Scientist: The target is competence protein ComEA from Oceanospirillales: MSSLKSLGAAILLSTLAVSAHAGESNRLNINQASATEIDKTLVFVSEDTARSIVEYRDQHGKFNSIHELAKVKGVSKRLARYNRSRISFE

The starting design is an 88-residue minibinder: QSVADFTDEEIEELLEDYRNLIEKNRSKMSEFEYEFFKEAYEDLKRALERRQAGEEEEEEEEEEGYTLEDLIREILYLKKILEKLANQ

Co-folded model of the target and the binder:
């Protein structure tokens, strides 16, 4: 798993460019996902932001909505909105 | 350098560099990606304009939950993505 992070930008742009990938994607359960899974699955989310999501969840409990996710440091409303289709809360 | 220490001039320079990288990579972007990068640009530009107009001290933190400092950090991250893409 050592170098996938450095290729994230190219993978991210390819994923956004191809609707077929979005049709194949399973939604990421944000309440169970590790920081690594969040970083690999959500677009435009840095490693630091992915860790902040997990830390917030550990401290404040499960996310119930995109609004709650947008309260995490590094997660703007825009970032959460653009990833909405990749996220589940169940 | 802490992003809390960015001057207005430094933010303007960052915005200019970032915009140029968007345009340089335009052909490599879907419309979805382009809109995201442009929207992030506009968010930081608007936040800077609010600071220059004196609105920063009454900023509605709960409305956005996202400060000027947060926007600078985001643009720095997105800029790195665009720089890597430009080198391919």
């Amino acid at each position: 798993m050592s170098s996938l992070k450095s290729l994230g930008a190219a993978i991210l742009l390819s994923t956004l460019a191809v609707s077929a990938h979005a049709g194949e994607s399973n939604r990421l359960n944000i309440n169970q996902a590790s920081a690594t899974e969040i970083d690999k699955t959500l677009v435009f989310v840095s490693e630091d932001t992915a860790r902040s999501i997990v830390e917030y969840r550990d401290q404040h409990g499960k996310f119930n909505s995109i609004h709650e996710l947008a309260k995490v440091k590094g997660v703007s409303k825009r970032l959460a909105r653009y990833n909405r289709s990749r996220i589940s809360f169940e | 350098q802490s992003v809390a220490d960015f001057t207005d001039e430094e933010i303007e320079e960052l915005l200019e560099d970032y915009r140029n990288l968007i345009e340089k990579n335009r052909s490599k972007m879907s419309e979805f990606e382009y809109e995201f990068f442009k929207e992030a640009y506009e968010d930081l530009k608007r936040a800077l304009e609010r600071r220059q107009a004196g609105e920063e001290e009454e900023e509605e933190e709960e409305e956005e939950g996202y400060t000027l400092e947060d926007l600078i950090r985001e643009i720095l991250y997105l800029k790195k993505i665009l720089e890597k893409l430009a080198n391919q």

Where do they meet?

Colleague: The binder's second and third helices cover a hydrophobic patch formed by target Phe44, Leu79 and Tyr82, bordered by the target's positively charged Lys73, Arg78 and Arg81. All structures and binding changes here are computed, not measured, and reflect how a structure predictor rates each variant's interface. Each trial modifies the best design so far, the incumbent, and is compared with it.

Scientist: The first substitution in the binder is Glu74 to Gln. What happens?

Colleague: Glu74, on helix 3, forms a salt bridge with target Arg78. The variant ranks far lower and cannot be placed reliably on the target. Glutamine keeps the size but loses the charge, which probably matters beside that arginine.

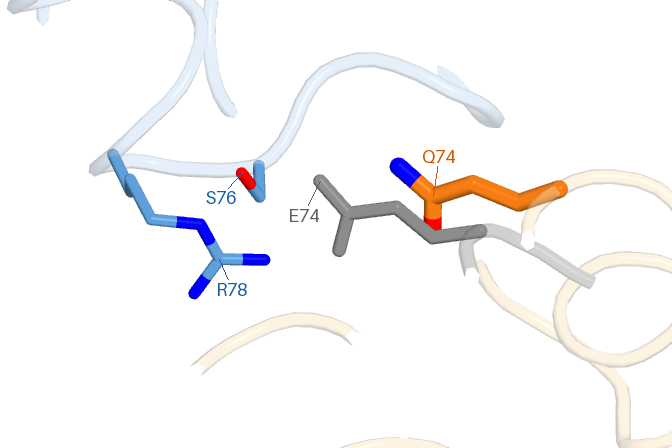
Glu74 to Gln, with the old side chain gray, the new one orange, and target Ser76 and Arg78 blue. Throughout, dashed lines are the polar contacts of just the one model drawn; the text follows the consensus of the predictions, so the two can differ.

Scientist: What about Glu64 to Trp?

Colleague: This loop residue grazes target Lys77. The substitution is predicted to diminish binding. Tryptophan reaches target Ile66, His67, Lys77, Ala80, Arg81 and Arg84, but the binder shifts, losing contact with target Leu16 and Ser76. The new packing may not repay that displacement.

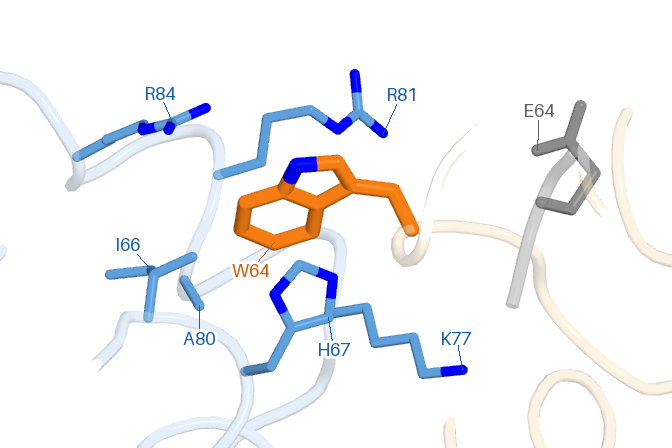
Glu64 to Trp, with the old binder overlaid on the new pose, near target Ile66, His67, Lys77, Ala80, Arg81 and Arg84.

Scientist: And Arg73 to Glu with Glu74 to Tyr?

Colleague: On helix 3, Arg73 sits near the like-charged target Lys73, while Glu74 pairs with target Arg78. This is expected to be a much weaker binder, with no dependable pose. Losing the salt bridge plausibly outweighs any relief from repulsion, though the effects aren't separated.

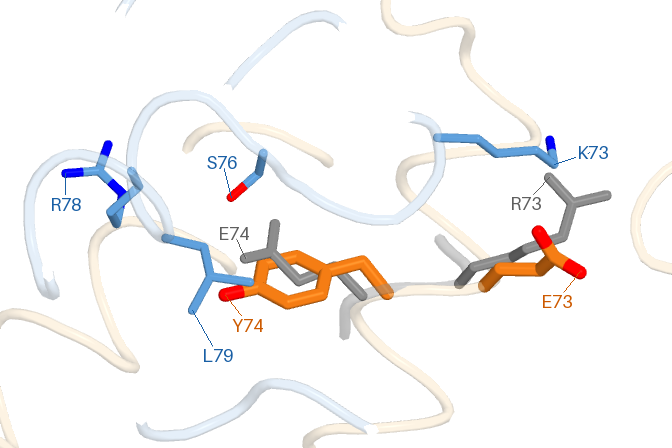
Arg73 to Glu and Glu74 to Tyr beside target Lys73, Ser76, Arg78 and Leu79.

Scientist: How does Ala40 to Arg fare?

Colleague: Ala40, on helix 2, lightly contacts target Arg78. The change is predicted to be very harmful, leaving the docking uncertain. A long, positive side chain would likely crowd and repel that arginine.

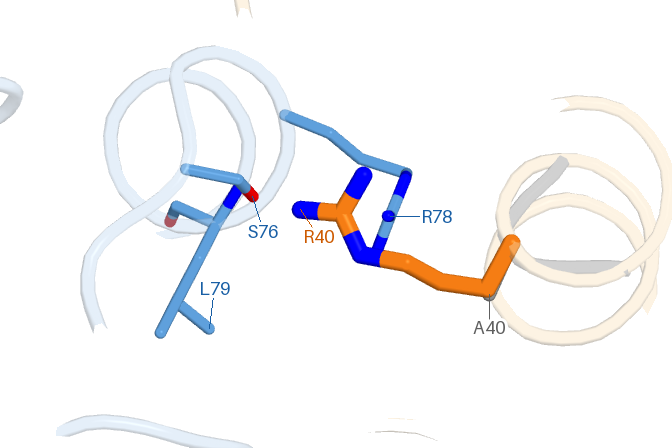
Ala40 to Arg, overlaid on the earlier pose, near target Ser76, Arg78 and Leu79.

Scientist: What comes of Phe36 to Tyr with Glu64 to Gln?

Colleague: Phe36, on helix 2, nestles among target Phe44, Arg78, Leu79 and Tyr82; Glu64 skims target Lys77. The pair ranks higher and becomes the incumbent. Tyr36 keeps the same neighbors while adding a hydroxyl, and Gln64 rests against target Lys77. A polar ring tip may suit this partly charged patch, but either substitution could be responsible.

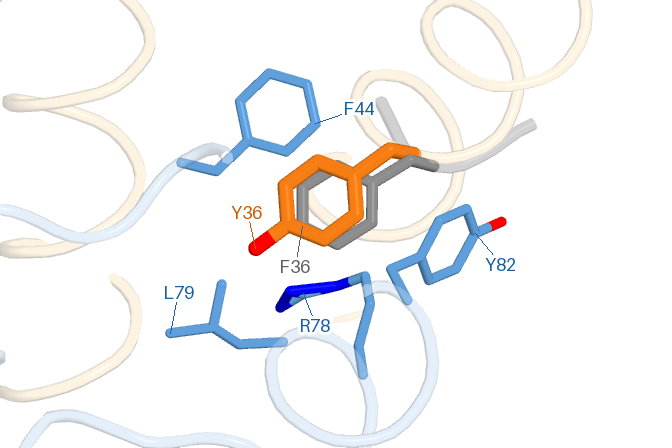
Phe36 to Tyr among target Phe44, Arg78, Leu79 and Tyr82.

Scientist: And Glu33 to Ala?

Colleague: Glu33, on helix 2, lies against target Phe44. Alanine is predicted to boost binding and is carried forward. It contacts target Leu12 instead. Removing a charge from hydrophobic surroundings may lower the cost of shedding water.

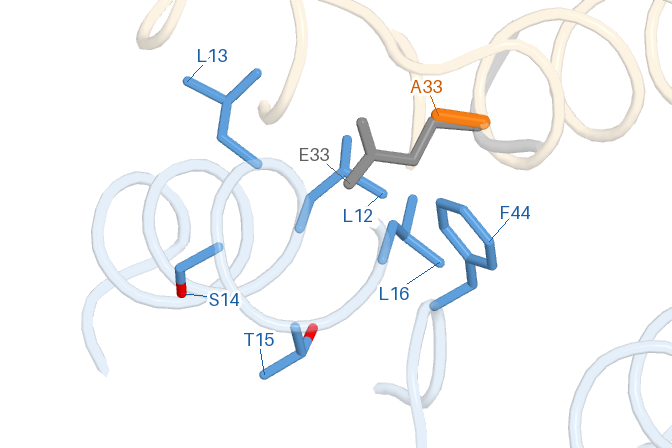
Glu33 to Ala near target Leu12, Leu13, Leu16 and Phe44.

Scientist: What about Tyr66 to Gln with Glu74 to Gln?

Colleague: Tyr66, in the binder's loop, covers target Gly74, Val75 and Ser76, and Glu74 bridges to target Arg78. The combination ranks far lower, with no clear placement. Gln74 was enough for a similar result earlier, so this says little about Tyr66 itself.

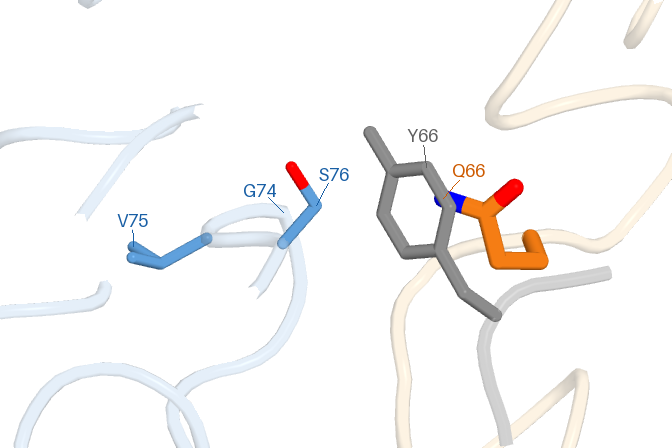
Tyr66 to Gln beside target Gly74, Val75 and Ser76.

Scientist: Take Tyr36 to Leu, Asp43 to Trp, Leu78 to Trp and Lys84 to Ile together.

Colleague: On helix 2, Tyr36 fills the central patch and now hydrogen-bonds to target Arg78, with which Asp43 forms a salt bridge. On helix 3, Leu78 meets target Phe44 and Lys84 brushes target Leu4. The set is predicted to diminish binding sharply, and no trustworthy arrangement emerges. Lost aromatic packing, lost charge and added bulk could each contribute.

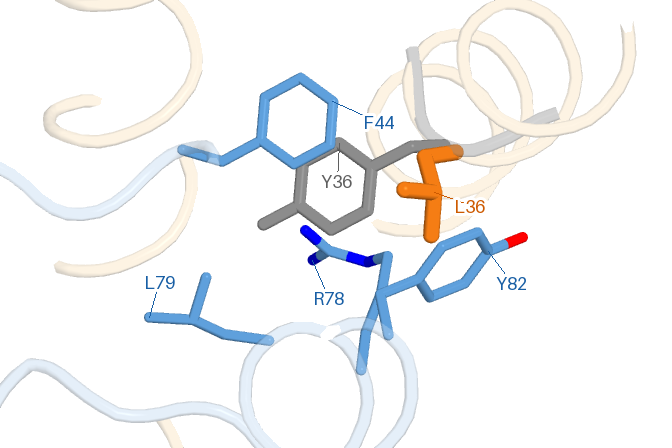
Tyr36 to Leu, overlaid on the earlier pose, among target Phe44, Arg78, Leu79 and Tyr82.

Scientist: How about Phe32 to Pro, Gln64 to Asn, Tyr66 to Leu and Asn87 to Gln?

Colleague: Phe32, on helix 2, contacts target Phe44 and Tyr82. Gln64 now meets target Lys71, Tyr66 covers the target's Gly74 to Ser76 stretch, and Asn87, on helix 3, has no lasting partner. The variant ranks far lower, its position unresolved. Removing both aromatic rings may cost too much packing, but no single cause is isolated.

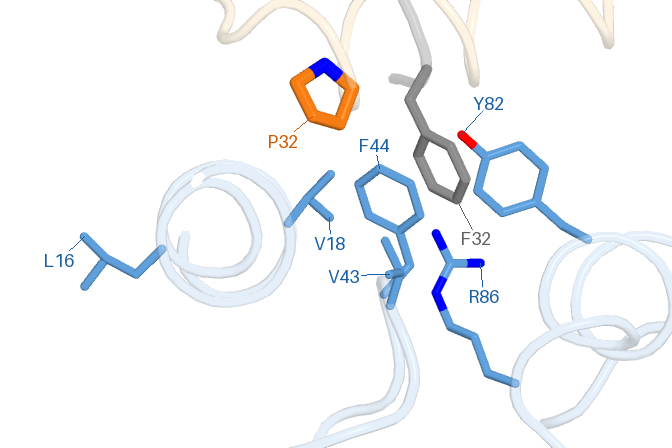
Phe32 to Pro near target Leu16, Val18, Val43, Phe44, Tyr82 and Arg86.

Scientist: What does Lys84 to Arg do?

Colleague: Lys84 only just reaches target Leu4. The swap is predicted to be harmless but brings no gain, so the incumbent stays. Arginine finds no steady partner, consistent with a peripheral position.

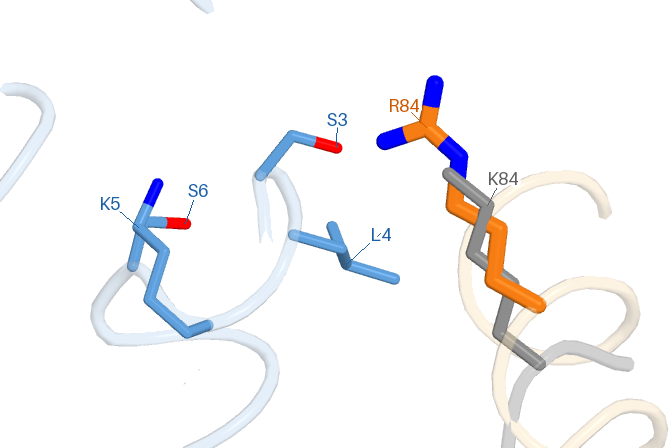
Lys84 to Arg near target Ser3, Leu4, Lys5 and Ser6.

Scientist: And Ala40 to Glu?

Colleague: Ala40 still makes glancing contact with target Arg78. The result is expected to be a far weaker binder, and its pose is unreliable. Although an acid complements arginine, the binder already has Glu39, Asp43 and Glu74 nearby, so another may bring crowding and repulsion.

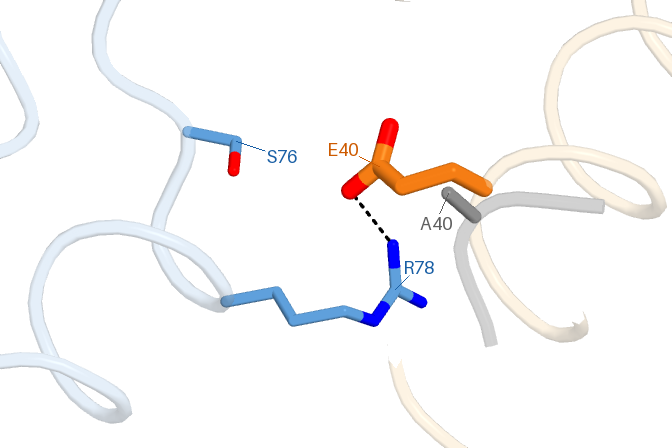
Ala40 to Glu beside target Ser76 and Arg78.

Scientist: What happens with Phe32 to Pro and Asp70 to Gln?

Colleague: Phe32 leans on target Phe44 and Tyr82, and Asp70, on helix 3, forms a salt bridge with target Lys73. Together the substitutions are predicted to be harmful. Pro32 scarcely reaches target Tyr82, and Gln70 merely skims target Lys73 and Gly74. The binder shifts, losing hydrogen bonds to target Arg78 and Tyr82. The missing ring, the missing charge or both may be responsible.

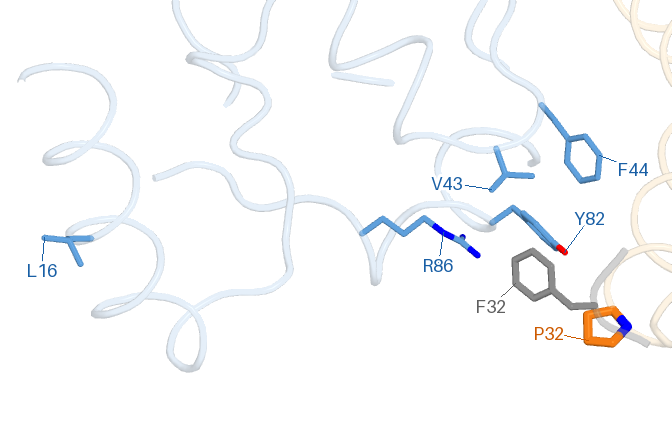
Phe32 to Pro near target Leu16, Val43, Phe44, Tyr82 and Arg86.

Scientist: How about Phe32 to Pro, Ala40 to Glu, Glu74 to Gln and Lys84 to Arg?

Colleague: Phe32 contacts target Phe44 and Tyr82, Ala40 grazes target Arg78, Glu74 pairs with that arginine, and Lys84 brushes target Leu4. This set ranks higher, and all four substitutions enter the incumbent.

Glu40 now forms a salt bridge with target Arg78, while Gln74 hydrogen-bonds to the backbone of target Phe44. Binder Glu39 also bridges to Arg78, giving up its bonds to target Arg81 and Tyr82, and binder Tyr36 loses its hydrogen bond. Binder Ile81 gains contact with Phe44. Pro32 and Arg84 only graze the target.

Glu40 and Gln74 each rank far lower alone, which suggests compensation: the site may want a glutamate at binder position 40 or 74, but not both. The pair is never separated from the other two substitutions, so that remains an inference.

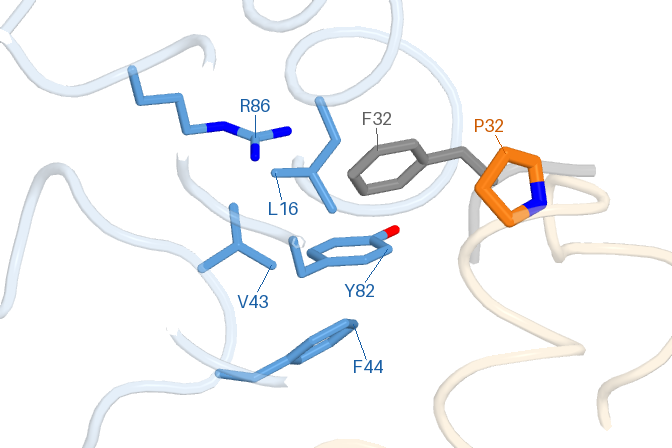
Phe32 to Pro beside target Leu16, Val43, Phe44, Tyr82 and Arg86.

Scientist: And Ile11 to Val with Lys38 to Arg?

Colleague: Neither Ile11, on helix 1, nor Lys38, on helix 2, consistently touches the target. The variant ranks about level, and the incumbent stands. The replacements also stay off the interface, probably explaining why these conservative changes matter little.

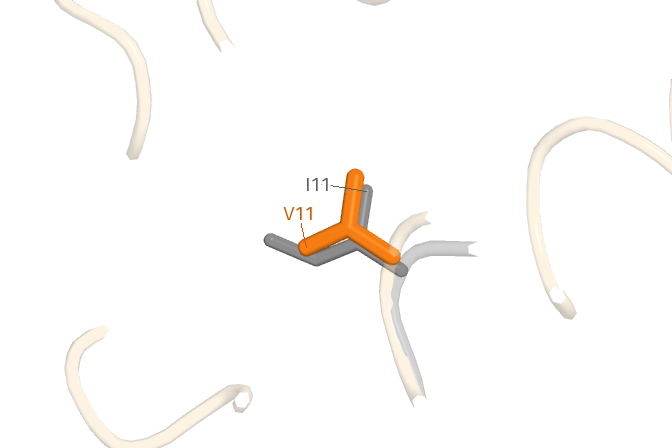
Ile11 to Val, with no target residue close enough to draw.

Scientist: What about Leu85 to Ala?

Colleague: Leu85, on helix 3, rests on target Ala9. Trimming it is predicted to be harmless, though it isn't adopted. Ala85 contacts target Ala9 and Leu13, and binder Asn25, Met29 and Ser30 also reach Leu13. The added contacts don't explain the essentially unchanged ranking.

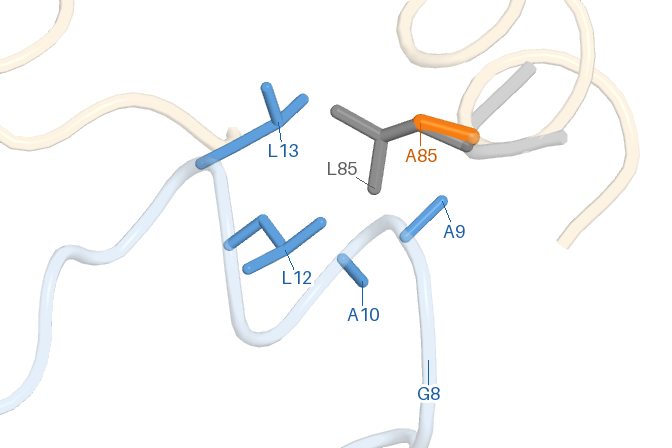
Leu85 to Ala near target Gly8, Ala9, Ala10, Leu12 and Leu13.

Scientist: How do Tyr77 to Asn and Leu78 to Trp fare?

Colleague: Tyr77, on helix 3, lies across target Phe44, Val45 and Ser46 and hydrogen-bonds to the Val45 backbone. Leu78 also presses against target Phe44. The pair is predicted to diminish binding greatly, with no convincing docking. Asparagine is probably too short to replace the ring, and tryptophan may be too bulky, though neither is tested alone.

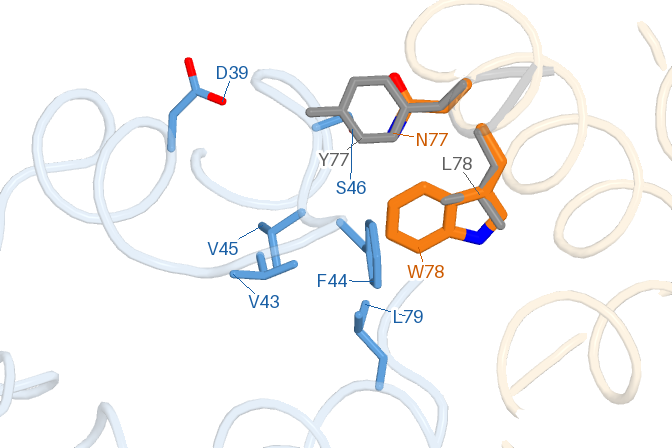
Tyr77 to Asn and Leu78 to Trp, overlaid on the earlier pose, near target Phe44, Val45, Ser46 and Leu79.

Scientist: And Ile11 to Val with Glu40 to Asn?

Colleague: Ile11 has no regular target partner, while Glu40 pairs with target Arg78. This variant ranks lower and is not kept. Neither new residue holds a target contact. Since Val11 appeared harmless earlier, the lost salt bridge is the likelier cause.

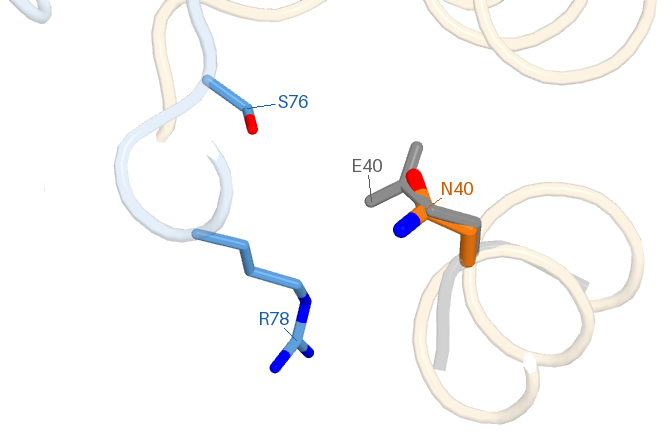
Glu40 to Asn beside target Ser76 and Arg78.

Scientist: Which design is best overall?

Colleague: It carries Phe32 to Pro, Glu33 to Ala, Phe36 to Tyr, Ala40 to Glu, Glu64 to Gln, Glu74 to Gln and Lys84 to Arg. It ranks far higher than the start, with a confidently predicted interface.

Its sequence is: QSVADFTDEEIEELLEDYRNLIEKNRSKMSEPAYEYFKEEYEDLKRALERRQAGEEEEEEEEEQGYTLEDLIRQILYLKKILERLANQ

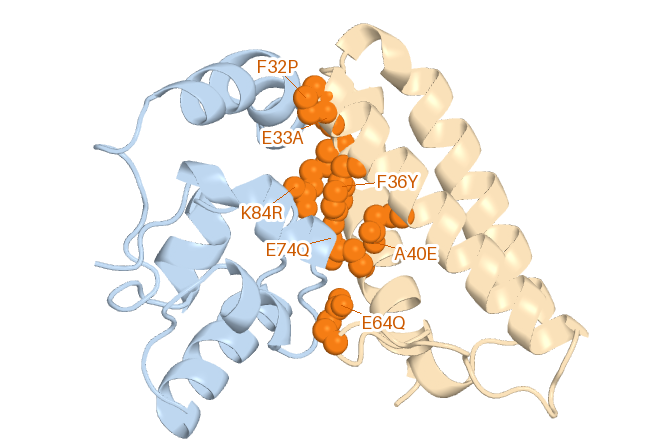
The final complex, with the target pale blue, the binder pale orange, and side chains that differ from the start as orange spheres.

Scientist: So what does this target want from a binder?

Colleague: The predictions favor aromatic and hydrophobic packing around target Phe44, supplied by binder Tyr36, Phe37, Tyr77, Leu78 and Ile81, with small, uncharged alanine preferred over glutamate at 33. Binder Gln74 and Tyr77 add hydrogen bonds to the target backbone. Alongside, binder Tyr66 covers the target's Gly74 to Ser76 loop, and binder Asp70 pairs with target Lys73.

They also favor carefully placed acids around target Arg78: binder Glu39, Asp43 and, apparently, a glutamate at either 40 or 74. Modest changes at binder positions 11, 38, 84 and 85 make little difference.

The predictions argue against arginine at 40, and against having glutamate at both 40 and 74 or at neither. Less certainly, because the substitutions come in groups, they disfavor removing the rings at 36, 66 or 77, or putting tryptophan at 43 or 78. They also disfavor tryptophan at 64, where extra contact comes with a shifted pose.